Exploring an antibody interface with a divalent cation tolerance protein

The target is a protein from Xanthobacteraceae annotated as a periplasmic divalent cation tolerance protein. The site spans parts of its helices, strands and connecting loops, and the binder is an antibody Fv. Nothing here comes from experiment: all structures and effects on binding are computed predictions.

Target sequence: MDLKLVYSTFPSVASAEAVARTVVAERLAACANILPTMISVYAWQGVMERADEVVLLLKTTATCAADLMARVKAEHPYEVPAIVLIPLAGADSDFAAWVGAQTRPGGLPRG

Starting Fv: VH: EVQLVESGGGLVKPGGSLRLSCAASGYTFSNYHIHWVRQAPGKGLEWIGYINTSAGTTHYNEKFKTRFTISVDKAKNSAYLQMNSLRAEDTAVYYCTRGVFRRPYLYYWGQGTLVTVSS VL: DIQMTQSPSSLSASVGDRVTITCRASEDKDIALAWYQQKPGKVPKLLIYDTSKLQTGVPSRFSGTGSGTDYTLTISSLQPEDVATYFCQQHYVNKYTFGQGTKLEIK

Antibody residues carry H: for the heavy chain or L: for the light chain and are numbered sequentially along each chain, not by an antibody scheme. Residues without a prefix belong to the target.

The strands present the aromatic side chains of Tyr42 and Trp44 and the acidic ones of Glu49 and Glu53. A loop runs from His76 to Val80, and helices contribute Ala14, Lys73 and Ala74. Each mutant is compared with the parent sequence, meaning the best design up to that point.

1. H:R102G, in CDR-H3, is expected to reduce affinity. The arginine lies against Tyr42 and forms a salt bridge with Glu53, while glycine only grazes Tyr78. Removing the side chain gives up both packing and charge pairing, the likely cause of the drop. The parent sequence stays.

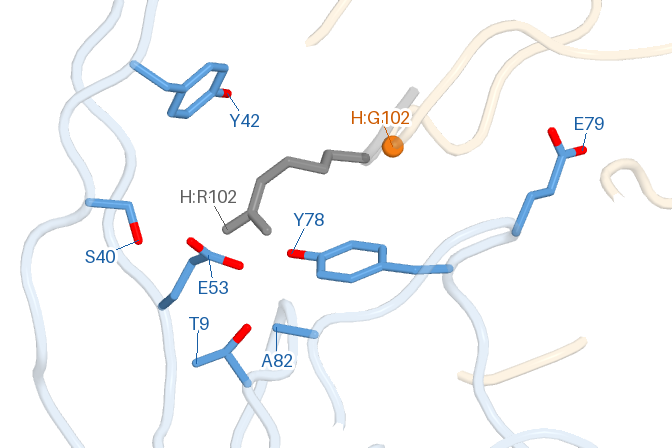
H:R102G near Tyr42, Glu53 and Tyr78, with the old side chain in gray, the new one in orange and target residues in blue. The close-ups each come from a single predicted structure, whose polar contacts are dashed; the discussion ignores those that don't recur across predictions.

2. H:R103K, one position along, leaves predicted affinity about the same. Lysine keeps the arginine's contact with Trp44 and its salt bridge to Glu49, and adds a hydrogen bond to Tyr42. Around Glu49, L:Tyr49 gains packing and L:Lys53 a salt bridge, but the negative charge of L:Asp50 also comes close. These effects may cancel, and the mutation is not adopted here.

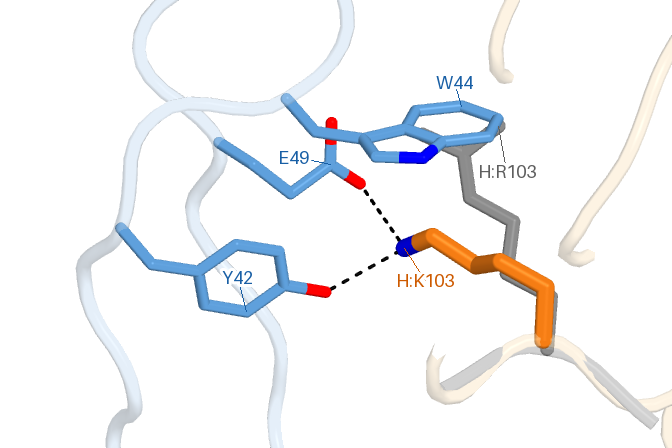
H:R103K with Tyr42, Trp44 and Glu49 of the target.

3. H:N52G together with L:Y49L is predicted to destabilize the complex severely. In the parent sequence, H:Asn52 of CDR-H2 hydrogen-bonds to the backbone of Lys73 and Ala74, and the framework residue L:Tyr49 hydrogen-bonds to Glu49. Neither glycine nor leucine has a side chain that can do this. The mutant yields no reliable binding geometry, and we cannot tell which mutation matters more. Both are dropped.

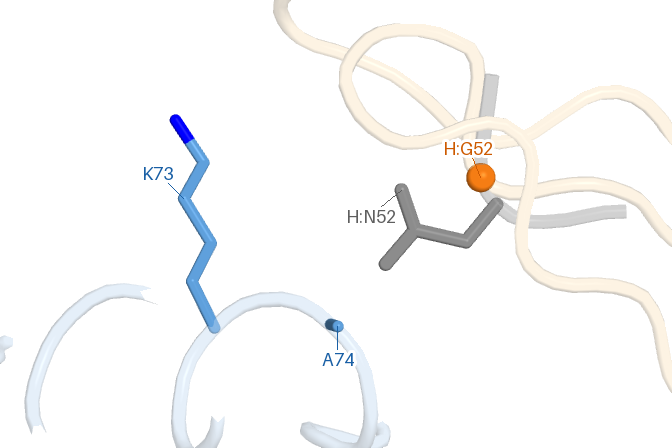
H:N52G beside target residues Lys73 and Ala74.

4. H:P104V, in CDR-H3, is predicted to boost binding. Proline only brushes Pro77, whereas valine settles against both Pro77 and Tyr78. A branched hydrophobic side chain suits these two rings, and the closer fit seems to outweigh the loss of a backbone hydrogen bond between H:His33 and Glu79 and of the L:Val93 contact with Ser15. This mutant becomes the parent sequence.

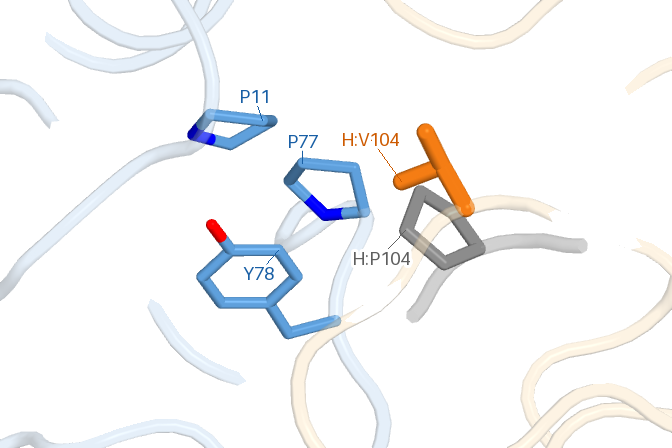
H:P104V with Pro11, Pro77 and Tyr78 of the target.

5. With L:D30E, in CDR-L1, predicted binding hardly moves. Aspartate skims Ser12 and Val13, and the longer glutamate reaches far enough to rest on Ser12, while H:Thr57 loses its packing against Ala74. The extra reach finds no charged partner, which may be why it earns so little. Aspartate stays.

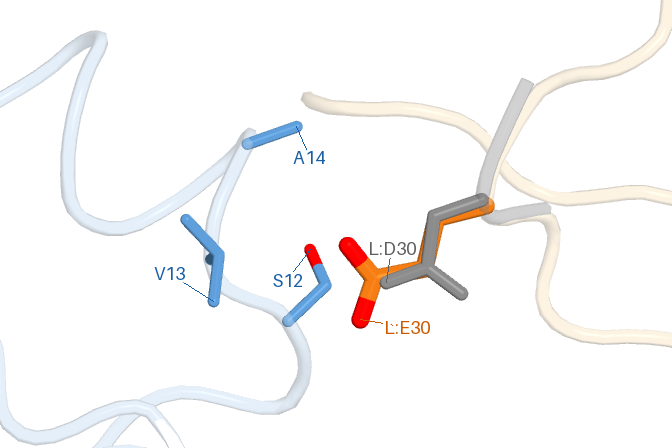
L:D30E next to target residues Ser12, Val13 and Ala14.

6. H:R102K gives a predicted binder on a par with the parent sequence. Arginine at this stage hydrogen-bonds to Ser40 and pairs with Glu53. Lysine does both and also leans on Tyr42, and the bond between H:His33 and Glu79 returns. Set beside the glycine result, this suggests that the position needs a long, positive side chain and that either basic residue will serve. Arginine is retained.

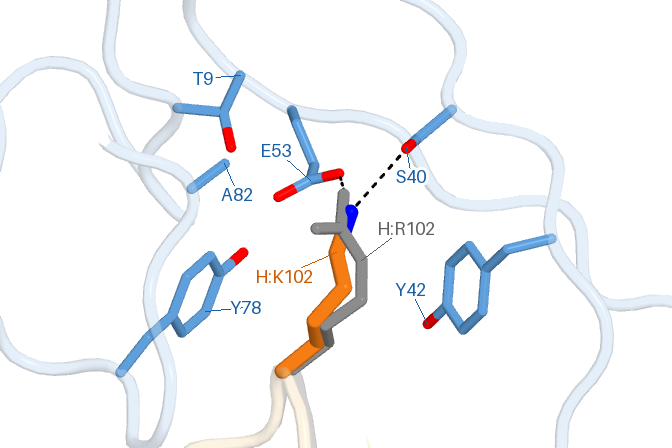
H:R102K among Ser40, Tyr42 and Glu53 of the target.

7. For L:N94A, in CDR-L3, predicted affinity is lower. Asparagine makes only glancing contact with Glu75, His76 and Pro77, and alanine has no persistent contact at all. Such light touches do not fully explain the result, though the asparagine might also help shape its own loop. The mutation is discarded.

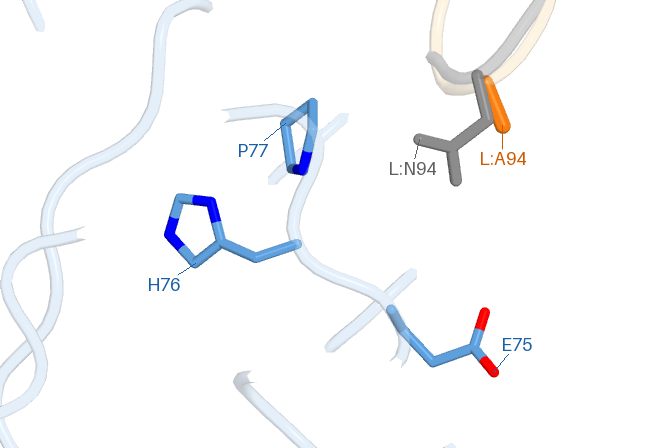
L:N94A opposite target residues Glu75, His76 and Pro77.

8. L:Y92R, also in CDR-L3, is predicted to diminish binding. Both side chains rest against Ala14, so the contacts offer little explanation. H:Thr57 loses its packing on Ala74, but that also happens with L:D30E at no apparent cost. A flat aromatic ring may simply cover a small nonpolar residue better than a flexible, charged chain does. Tyrosine remains.

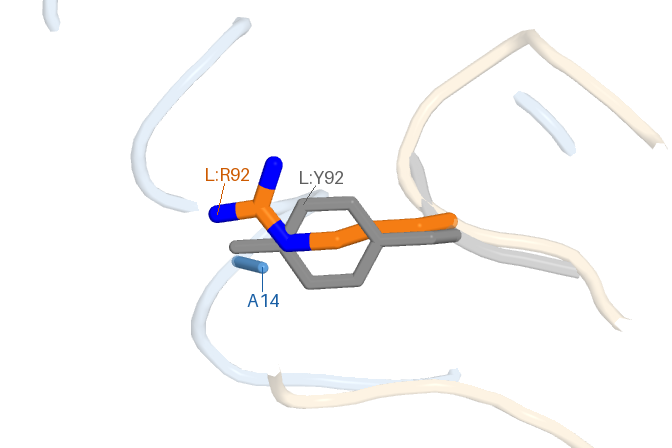
L:Y92R beside Ala14 of the target.

9. Combining H:G99Y with L:K53M makes a far poorer predicted binder. H:Gly99 sits at the start of CDR-H3, just touching Glu79, and L:Lys53 of CDR-L2 hydrogen-bonds to the backbone of Arg50. The mutant cannot be placed on the target with confidence. Tyrosine may be too bulky for the space glycine occupies, and methionine lacks the lysine's donor group, but the two effects cannot be separated. Neither mutation is kept.

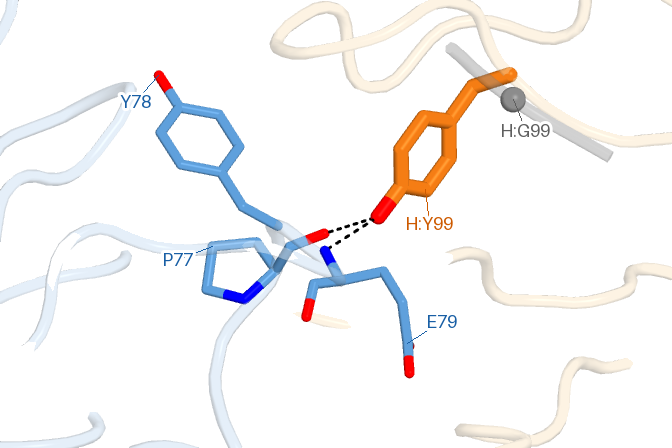
H:G99Y near target residues Pro77, Tyr78 and Glu79.

10. H:F101W, in CDR-H3, has no clear effect on predicted affinity. Phenylalanine sits against Val80. Tryptophan keeps that contact, extends to Tyr42 and hydrogen-bonds to the Val80 backbone, while the packing of H:Thr57 on Ala74 drops out. The larger ring is evidently accommodated, but its extra contacts bring no net benefit, and the parent sequence stands.

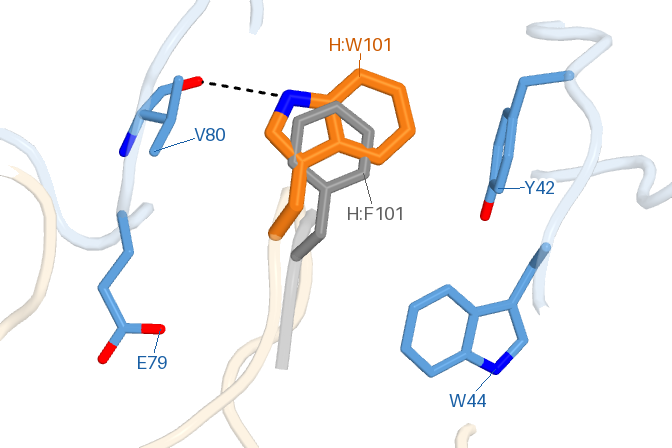
H:F101W with Tyr42 and Val80 of the target.

11. H:R103S is expected to reduce affinity. Arginine stretches across Trp44 to its salt bridge with Glu49. Serine does neither and only grazes Pro77, Tyr78 and Glu79. Its neighbor H:Arg102 trades the hydrogen bond to Ser40 for one between its own backbone and that of Glu79, and H:Thr57 again loses packing on Ala74. Length and positive charge both appear useful here, so serine is not taken forward.

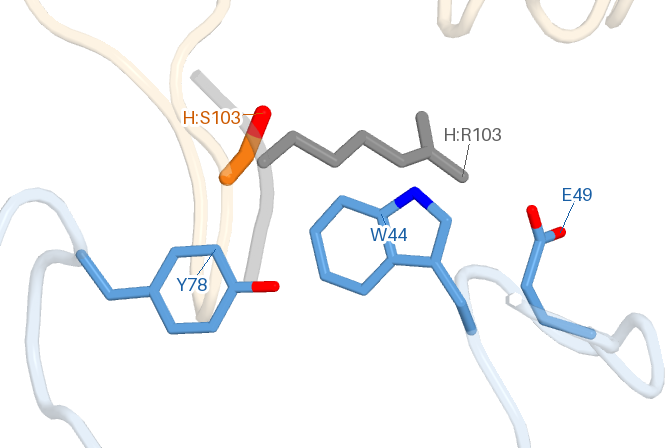
H:R103S with target residues Trp44, Glu49 and Tyr78.

12. Predicted binding is essentially unchanged by H:N31K, in CDR-H1. Asparagine lies against Val80, and their backbones share a hydrogen bond. Lysine preserves the packing without that bond, and the H:Thr57 packing on Ala74 is lost too. This position seems tolerant as long as Val80 stays covered. Asparagine stays in place.

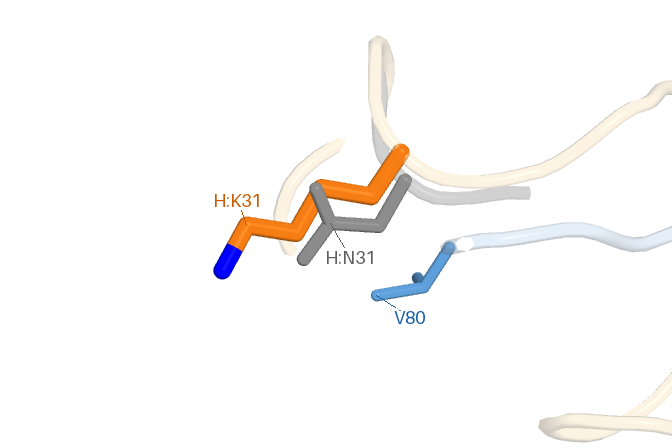
H:N31K next to Val80 of the target.

13. H:R103K, now on the parent sequence carrying H:Val104, is expected to enhance affinity. As before, lysine holds on to Trp44 and Glu49 and adds a hydrogen bond to Tyr42. L:Asp50 again comes near Glu49, and H:Thr57 loses packing on Ala74. The lysine's contacts match those in mutant 2, so they do not explain the different outcome. The only change in background is the adjacent valine, which may let the loop seat lysine more favorably. This is the new parent sequence.

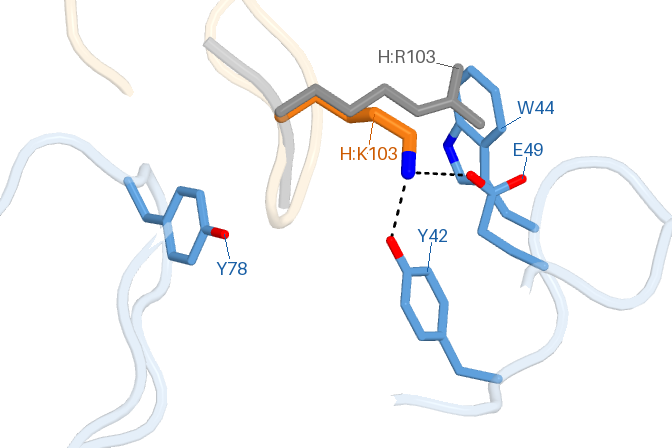
H:R103K with Tyr42, Trp44, Glu49 and Tyr78 of the target.

14. H:F101H paired with H:Y105F is predicted to stabilize the complex. Histidine keeps the contact with Val80 and adds a hydrogen bond to its backbone. Further along CDR-H3, H:Tyr105 has no lasting contact with the target, but phenylalanine there nestles against Trp44. H:Val104 also gains contact with Pro11. Added nonpolar packing is a plausible contributor, and tryptophan at H:101 bonded to the Val80 backbone without a gain. Still, neither mutation is tested alone, so the credit goes to the pair, and both enter the parent sequence.

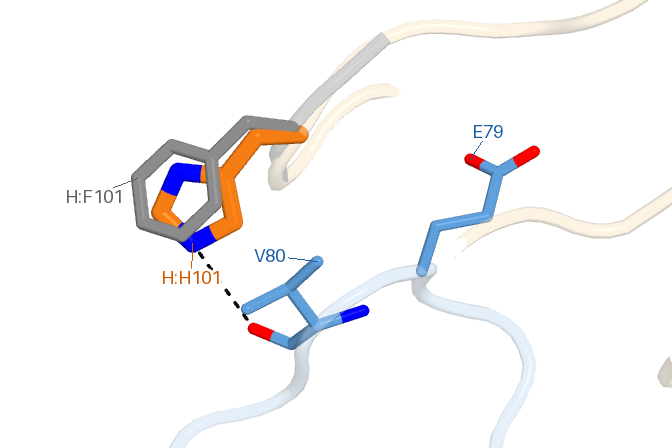
H:F101H beside target residues Glu79 and Val80.

15. L:T56S, in CDR-L2, is neither a better nor a poorer predicted binder. Threonine hydrogen-bonds to Gln45, while serine, despite keeping a hydroxyl, makes only faint contact with it. That bond appears to contribute little, perhaps because L:Gln55 also engages Gln45 in the parent sequence. Threonine is kept.

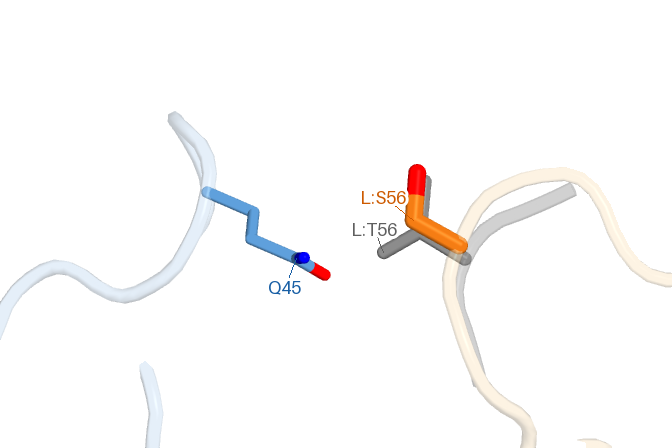
L:T56S next to Gln45 of the target.

The best design overall is mutant 14, which carries H:F101H, H:R103K, H:P104V and H:Y105F, all in CDR-H3. Its predicted affinity is much higher than that of the starting Fv, and its interface is modelled with confidence.

Final Fv: VH: EVQLVESGGGLVKPGGSLRLSCAASGYTFSNYHIHWVRQAPGKGLEWIGYINTSAGTTHYNEKFKTRFTISVDKAKNSAYLQMNSLRAEDTAVYYCTRGVHRKVFLYYWGQGTLVTVSS VL: DIQMTQSPSSLSASVGDRVTITCRASEDKDIALAWYQQKPGKVPKLLIYDTSKLQTGVPSRFSGTGSGTDYTLTISSLQPEDVATYFCQQHYVNKYTFGQGTKLEIK

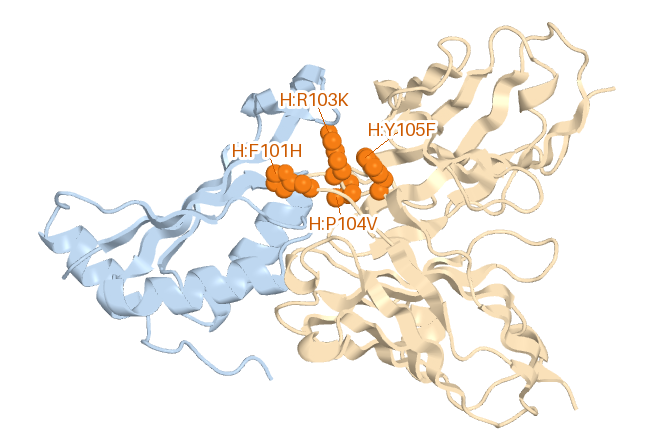
The final complex, with the target in pale blue, the binder in pale orange and side chains that differ from the start as orange spheres.

For this target, the predictions favor a CDR-H3 that combines charge pairing with nonpolar packing. H:102 and H:103 need long, positive side chains that can lie along Tyr42 and Trp44 and reach Glu53 and Glu49. Arginine or lysine works at H:102, while lysine is preferred at H:103 once valine sits next to it. That branched hydrophobic residue at H:104 covers Pro11 and Tyr78. Several rings are tolerated against Val80 at H:101, and the favored combination is histidine there with phenylalanine at H:105 against Trp44.

Around this core, the predictions favor keeping L:Tyr92 on Ala14 and L:Asn94 near the His76 loop, with more freedom at H:31, L:30 and L:56. They argue against shortening either basic residue to glycine or serine, or putting arginine at L:92. It is also prudent to preserve the small H:Gly99 and the hydrogen-bonding H:Asn52, L:Tyr49 and L:Lys53, although the evidence for these comes only from double mutants.